Side-chain swaps in a nanobody directed at excinuclease ABC subunit C

The target is excinuclease ABC subunit C from Sphingomonadales.

Target sequence: MRGGWTYIMTNKPRGVLYVGVTSSLHARVDQHRRGVGSDFCRQYNLRRLVLVERHDHITEAIAREKAIKAWKREWKIRLIEEANPEWRDLFDLTV

Starting nanobody, numbered sequentially: DVQLQASGGGSVQAGGSLRLSCVASQNISTFLFMGWYRQVPGSQRERVALILTNVIFYAGSVEGRFTISRDNAKNSIYLQMNNLKPEDSAVYYCRAGRSTDYWGQGTQVTVSS

In silico complex, binder last:
């Protein structure tokens, strides 16, 4: 509630990327996975959570989300692969 | 193949503290995640604390009382447990890995009133 999460969803390794921000990570990603989150995630079937960042304040998470959205695709992929080179779905670890 | 050895459990009075340790047989600096889970007989294991890359998760019931940390030089993961309550009594398991998940054998924590 006081903090925030910046995260990235995809459909497959090096696939379509969705950058999001939320105050409730598990609940929001679950919505995306069930097709009732964002229209973009539903349209491209983005069910795999591949990057998670926590910020102490939601405004920091929003600023980070906006910054990452503006990055070149190659920079987003590098960010993901530095922490999660196998593009493992992280959703079950967030429970 | 990674082996995890958990230790540091024991008996303590309510309000006391314990520090759990988990030593890995391989370098933990490349792990995707490492964490602590607990289980009472007849229940499912529940997540207590997890380091996922640079992000830390805590169960709500332990937030503010427990602190997870790691020491890459010692290949060790720790759980500092303060202000312990009888409901914290359980077998505590460390879990860690990258593409494959590994579990320690567990260490018993017993908190008496």
């Amino acid at each position: 509630m006081r903090g925030g999460w910046t995260y990235i969803m995809t459909n497959k390794p090096r696939g379509v990327l969705y950058v999001g921000v939320t105050s409730s990570l598990h609940a929001r990603v679950d919505q995306h996975r069930r097709g009732v989150g964002s229209d973009f995630c539903r349209q491209y079937n983005l069910r795999r959570l591949v990057l998670v960042e926590r910020h102490d304040h939601i405004t920091e998470a929003i600023a980070r989300e906006k910054a990452i959205k503006a990055w070149k695709r190659e920079w987003k992929i590098r960010l993901i692969e530095e922490a999660n080179p196998e593009w493992r779905d992280l959703f079950d670890l967030t429970v | 193949d990674v082996q995890l050895q958990a230790s540091g459990g024991g008996s303590v009075q309510a309000g006391g503290s314990l520090r759990l340790s988990c030593v890995a047989s391989q370098n933990i600096s490349t792990f995707l995640f490492m964490g602590w889970y607990r289980q009472v007989p007849g229940s499912q294991r529940e997540r207590v604390a997890l380091i996922l890359t640079n992000v830390i998760f805590y169960a709500g019931s332990v937030e503010g009382r427990f602190t997870i940390s790691r020491d890459n030089a010692k290949n060790s993961i720790y759980l500092q447990m303060n202000n312990l309550k009888p409901e914290d009594s359980a077998v505590y398991y460390c879990r860690a890995g990258r593409s494959t998940d590994y579990w320690g054998q567990g260490t018993q924590v017993t908190v008496s009133s």

All structures, and all judgments of whether a swap strengthens, weakens or preserves binding, are computed rather than measured.

Design 1. Val55Trp/Arg98Thr alters two binder loops: Val55 in CDR2 lies against target Trp5, Val52, Glu53 and Arg54, while Arg98 in CDR3 touches target Pro85 and makes a backbone hydrogen bond to target Arg88. Relative to the starting baseline, the swaps weaken the predicted interaction. No reliable pose emerges; tryptophan may crowd the target's strands, but either swap could be responsible.

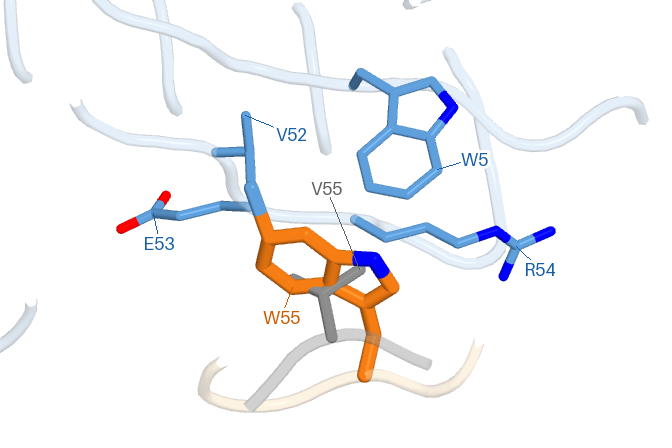
Val55Trp beside target Trp5, Val52, Glu53 and Arg54, with the old side chain gray, the new orange and target residues blue. Dashes in these pictures mark polar contacts in a single prediction; the text follows the consensus of the predictions, so the two can differ.

Design 2. Phe57His/Arg98Lys replaces the same arginine and a CDR2 ring that contacts target Trp5, Leu25 and Thr94. The pair is predicted to disfavor binding. The binder's placement is uncertain, though polar histidine plausibly suits this largely nonpolar patch less well.

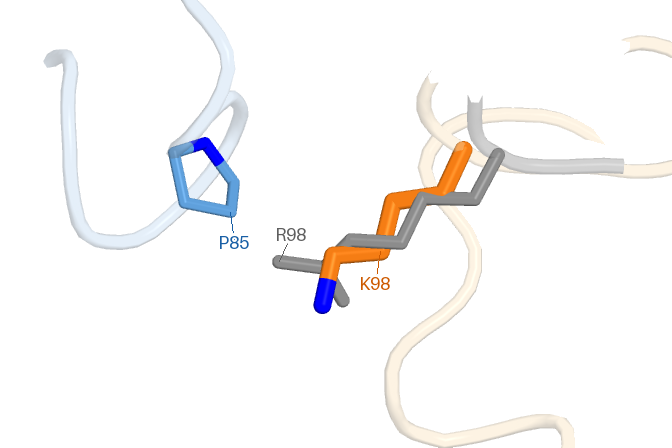
Arg98Lys beside target Pro85.

Design 3. Thr53Leu changes a CDR2 residue resting on Ala83 in a target helix. Modelled binding is about on par with the baseline, which is retained. Leucine also touches only Ala83, so its extra bulk apparently goes unused here.

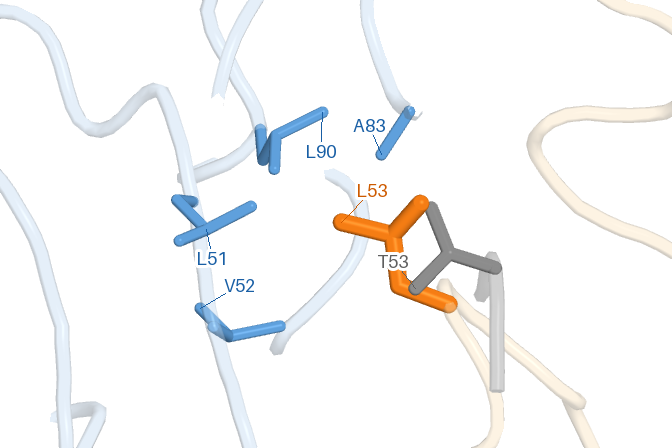
Thr53Leu with target Leu51, Val52, Ala83 and Leu90.

Design 4. Leu32Ile/Phe57Met replaces the ring beside target Trp5 and a CDR1 leucine touching target Asn84, Arg88 and Leu90. The variant is predicted to bind tighter and becomes the baseline. Ile32 keeps only target Arg88, and Met57 only Trp5, so the contacts do not explain the gain.

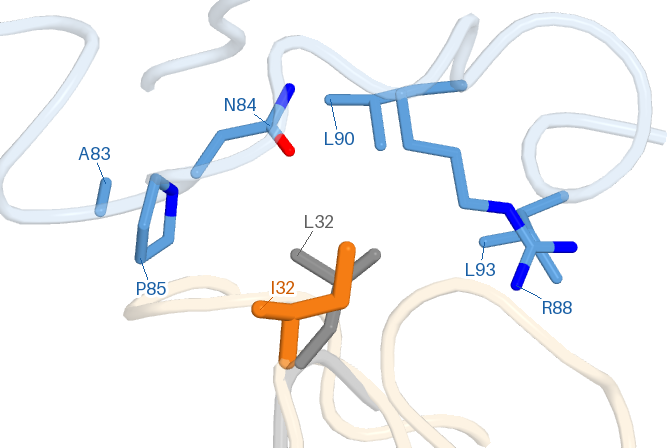
Leu32Ile with target Asn84, Arg88 and Leu90.

Design 5. Met57Tyr puts a ring back where methionine meets target Trp5. This variant is expected to be a far weaker binder than the baseline, and it has no dependable pose. Since phenylalanine is accommodated in the starting design, the added hydroxyl may be the difficulty.

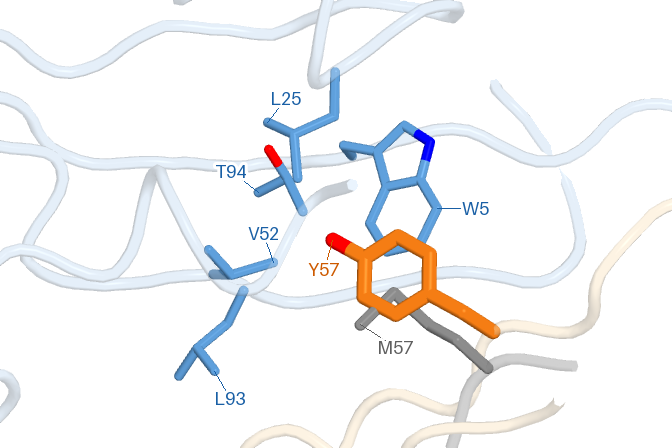
Met57Tyr with target Trp5, Leu25 and Thr94.

Design 6. Leu52Val/Ser99Asn shortens a CDR2 leucine touching target Val52 and Leu93 and replaces a CDR3 serine hydrogen-bonded to target Glu86. The computed change in binding is a large decrease. The new contacts are unresolved; looser packing, a disturbed hydrogen bond or both could contribute.

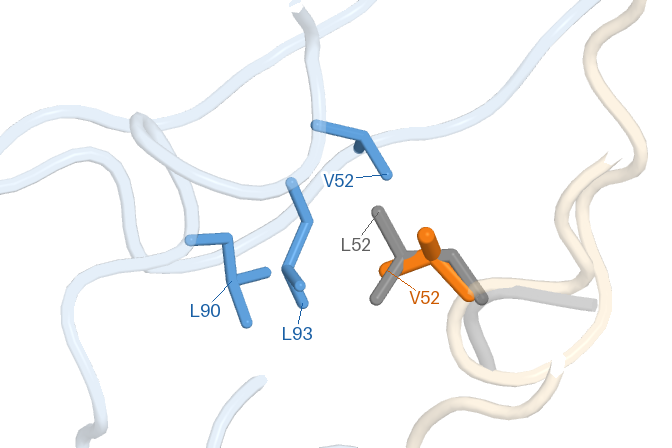
Leu52Val with target Val52, Leu90 and Leu93.

Design 7. Phe33Glu substitutes an acid for the CDR1 ring lying against target Arg88 and Leu93. Relative to the baseline, it makes the predicted interaction far weaker. No convincing pose results, probably because a carboxylate is a poor partner for Leu93, even with an arginine nearby.

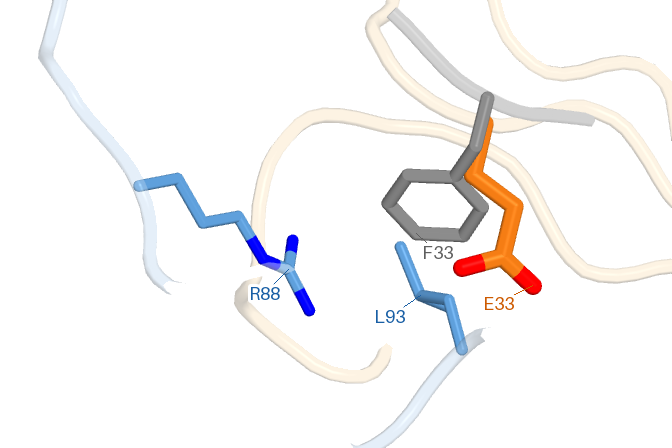
Phe33Glu, laid onto the earlier design's pose, with target Arg88 and Leu93.

Design 8. Met57Val/Arg98Asn changes the methionine on target Trp5 and an arginine that now forms a salt bridge with target Glu86, besides contacting Pro85 and Arg88. The swaps strongly disfavor modelled binding. The pose is uncertain, but valine may fall short of Trp5, and neutral asparagine cannot form the salt bridge.

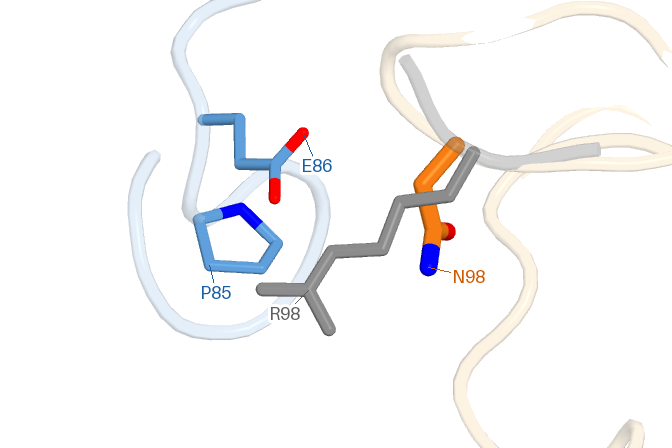
Arg98Asn with target Pro85 and Glu86.

Design 9. Leu52Tyr/Val55Tyr enlarges two CDR2 residues that together cover target Trp5, Val52, Glu53, Arg54 and Leu93. Predicted binding is far worse than that of the baseline. The binder cannot be placed reliably, perhaps because one or both rings lack room.

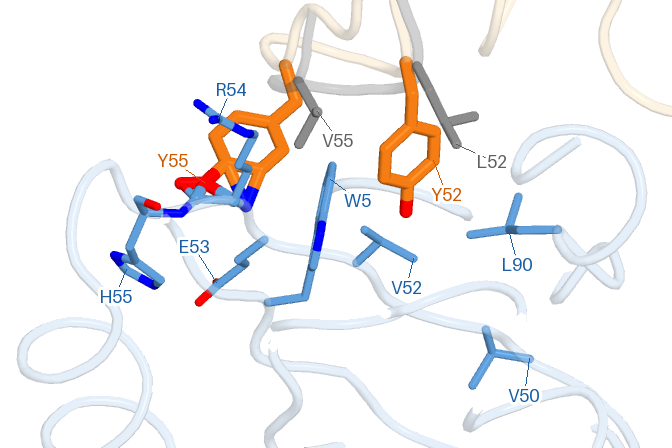
Leu52Tyr/Val55Tyr with target Trp5, Val52, Glu53, Arg54 and Leu90.

Design 10. Ile32Glu/Asp101Glu alters two partners of target Arg88: the isoleucine lying against it and the CDR3 aspartate pairing with its charge. The variant is predicted to bind much more weakly, with no trustworthy pose. Added charge may not replace nonpolar packing, or the longer acid may misalign the salt bridge.

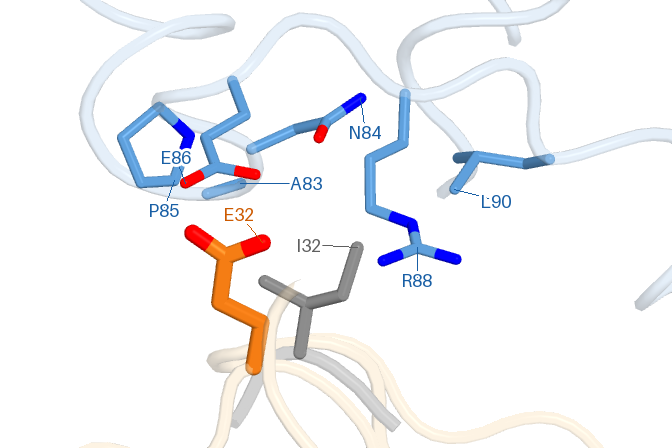
Ile32Glu with target Asn84, Glu86, Arg88 and Leu90.

Design 11. Ser29Thr/Val55Ala changes a CDR1 serine with no persistent target contact and trims the valine on target Trp5, Val52, Glu53 and Arg54. The variant is a stronger predicted binder and becomes the baseline. Thr29 stays uninvolved, and Ala55 touches only Arg54. Binder Thr53 gains a hydrogen bond to the backbone of target Ala83, while binder Asn54 meets target Glu53 and bonds backbone to backbone with Arg54. Binder Arg47 loses its bond to target Val95, and binder Leu52 its contact with Leu93. Alanine may let CDR2 resettle, although neither swap is tested alone.

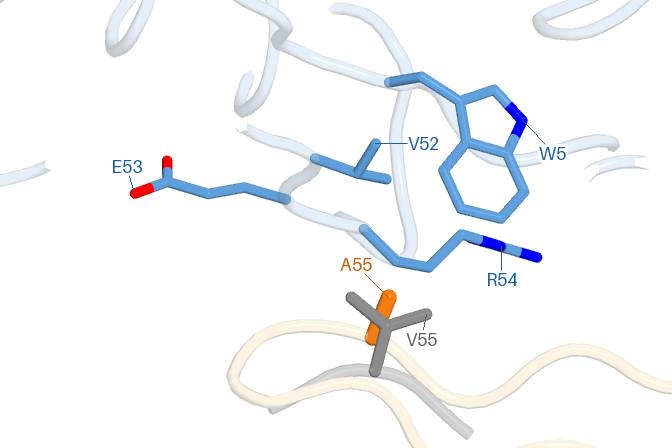
Val55Ala with target Trp5, Val52, Glu53 and Arg54.

Design 12. Thr53Leu recurs, now replacing a threonine that both touches target Ala83 and bonds to its backbone. Computed binding increases, and this design becomes the baseline. Leucine reaches target Leu51, Val52, Ala83 and Leu90. Binder Asn54 loses its new contacts and Phe33 leaves target Arg88, but binder Arg47 and Leu52 recover theirs, and Ala55 meets target Trp5. The contrast with design 3 suggests that the intervening swaps give leucine access to this hydrophobic pocket.

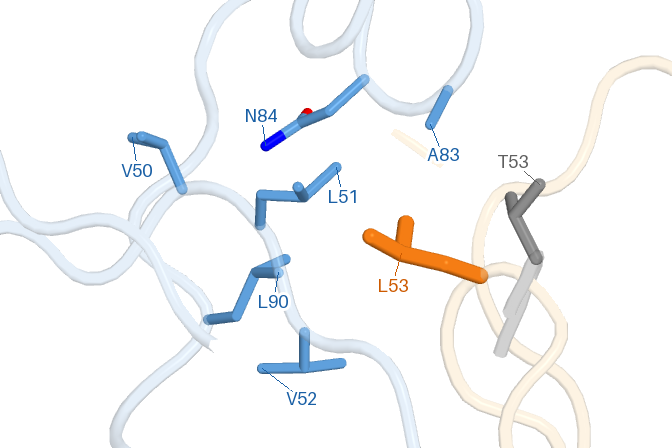
Thr53Leu with target Leu51, Val52, Ala83 and Leu90.

Design 13. Arg95Leu removes a CDR3 positive charge close to the like charge of target Arg88. Relative to the baseline, the modelled interaction is far weaker. Leucine merely grazes target Arg54, suggesting a shifted pose. The contacts do not explain the arginine's value, though it may support the loop's shape.

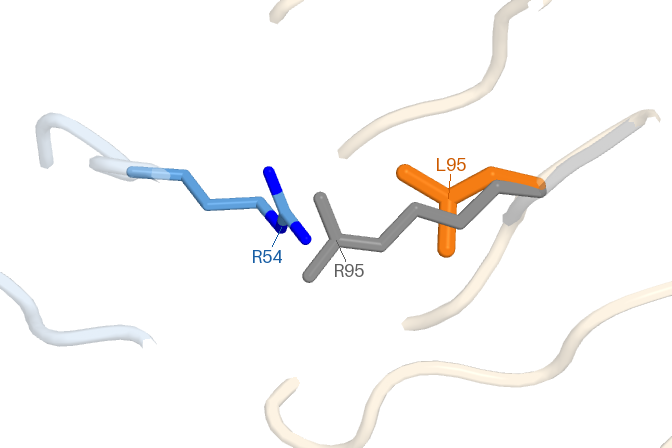
Arg95Leu with target Arg54, the old binder laid onto the new pose.

Design 14. Leu53Thr/Asn54Gly replaces the leucine in the pocket and its neighbor, which now lacks a stable target contact. The pair disfavors predicted binding. Thr53 touches target Ala83 and bonds to the backbone of target Val52, while Gly54 stays uninvolved. Lost hydrophobic packing is a likely cause, though glycine may also loosen the loop.

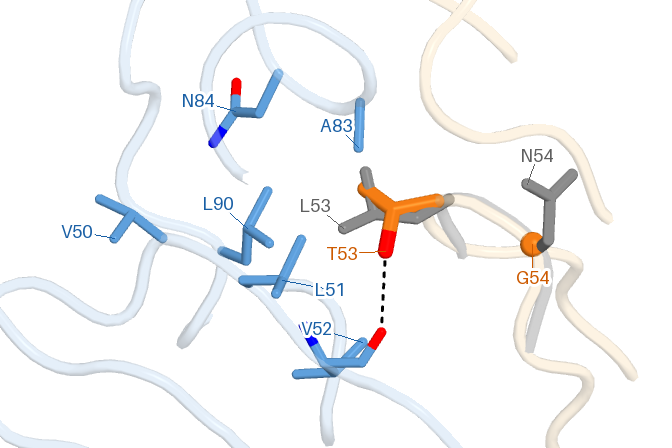
Leu53Thr/Asn54Gly with target Leu51, Val52, Ala83 and Leu90.

Design 15. Leu50Thr changes a CDR2 leucine touching target Leu93. Expected binding is roughly on par with the baseline, and the swap is not kept. Thr50 makes no lasting contact, and binder Arg47 trades its hydrogen bond to target Val95 for packing. Binder Phe33 and Leu52 probably cover Leu93 sufficiently.

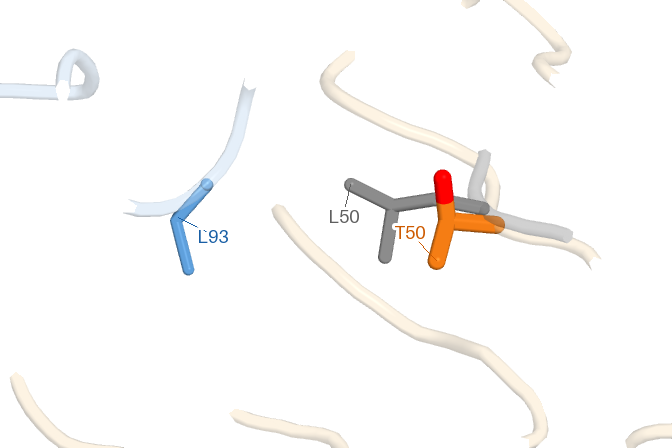
Leu50Thr with target Leu93.

Design 16. Ile32Leu/Met34Thr changes the isoleucine on target Asn84 and Arg88 and a CDR1 methionine without a consistent target contact. The variant is predicted to bind far more weakly than the baseline. Leu32 adds target Leu90, but binder Leu53 loses target Leu51, Val52 and Leu90. The two leucines may compete for space, or Thr34 may disturb the fold beneath the loops.

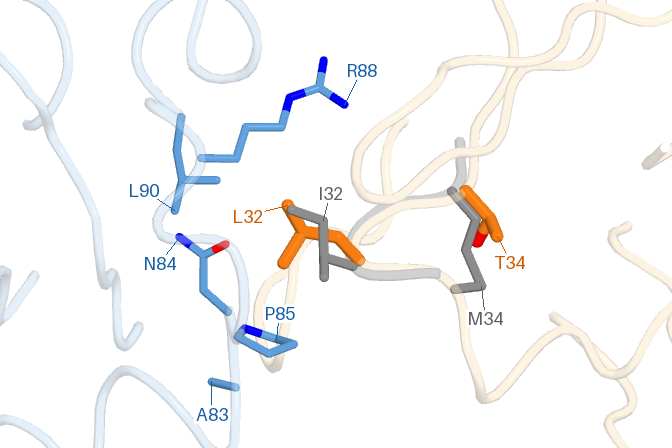
Ile32Leu/Met34Thr with target Asn84, Arg88 and Leu90.

Design 17. Leu53Asn exchanges the leucine among target Leu51, Val52, Ala83 and Leu90 for a similarly sized amide. The variant is a far weaker predicted binder. Asparagine retains only Ala83, suggesting that the pocket needs a nonpolar occupant. Binder Met57 also loses target Thr94, and new contacts, including a salt bridge from binder Arg95 to target Asp92, do not compensate.

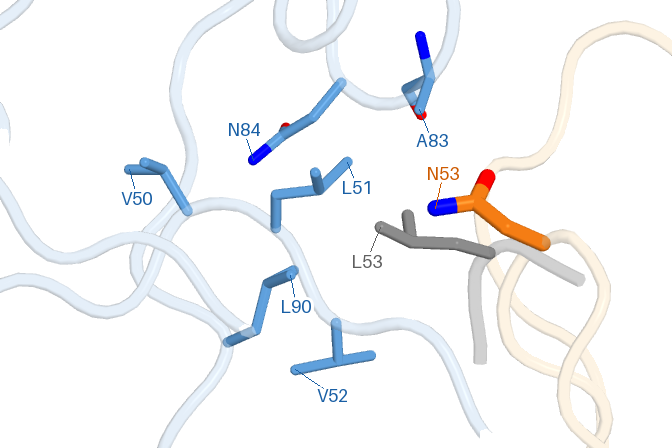
Leu53Asn with target Leu51, Val52, Ala83 and Leu90.

Design 18. Phe33Gly removes the ring resting on target Leu93. Computed binding falls sharply. Glycine scarcely reaches Leu93, and although binder Ile32 and Tyr37 now engage that residue, Arg98 loses its salt bridge to target Glu86 and Arg47 its bond to target Val95. The ring probably both covers Leu93 and steadies the wider interface.

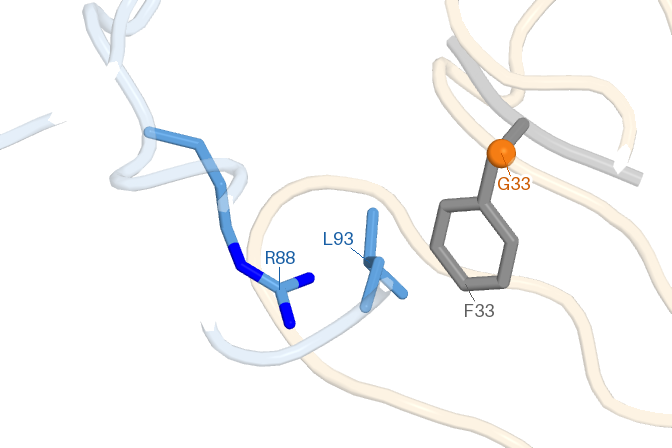
Phe33Gly with target Arg88 and Leu93.

The best overall is design 12, which carries Ser29Thr/Leu32Ile/Thr53Leu/Val55Ala/Phe57Met. Its interface is modelled with confidence, and its predicted binding is far better than that of the starting nanobody.

Final sequence: DVQLQASGGGSVQAGGSLRLSCVASQNITTFIFMGWYRQVPGSQRERVALILLNAIMYAGSVEGRFTISRDNAKNSIYLQMNNLKPEDSAVYYCRAGRSTDYWGQGTQVTVSS

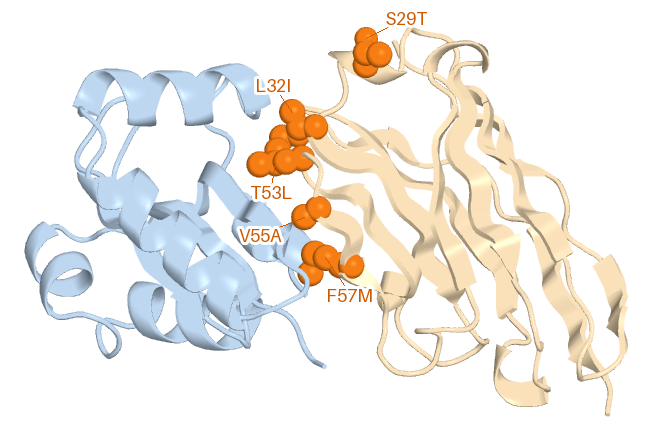
The final complex, with the target pale blue, the binder pale orange and side chains that differ from the start as orange spheres.

The predictions favor a hydrophobic center with polar partners around it. Binder Phe33 supplies a ring for target Leu93, and binder Leu52 and Leu53 supply aliphatic chains around target Val52 and Leu90, although Leu53 helps only after the other retained swaps. The favored combination sets small Ala55 and flexible Met57 against target Trp5, and Ile32 against target Asn84 and Arg88. In CDR3, Arg98 and Ser99 pair with target Glu86 and Asp101 with target Arg88, while framework Arg47 bonds to the target's C-terminal backbone. Binder Arg95 is best kept despite the nearby like charge, whereas position 50 tolerates threonine. The predictions disfavor glutamate or glycine at binder position 33, asparagine at 53 and tyrosine at 57. Bulky rings at 52 and 55 and replacements of Arg98 also appear best avoided, though that evidence comes only from paired swaps.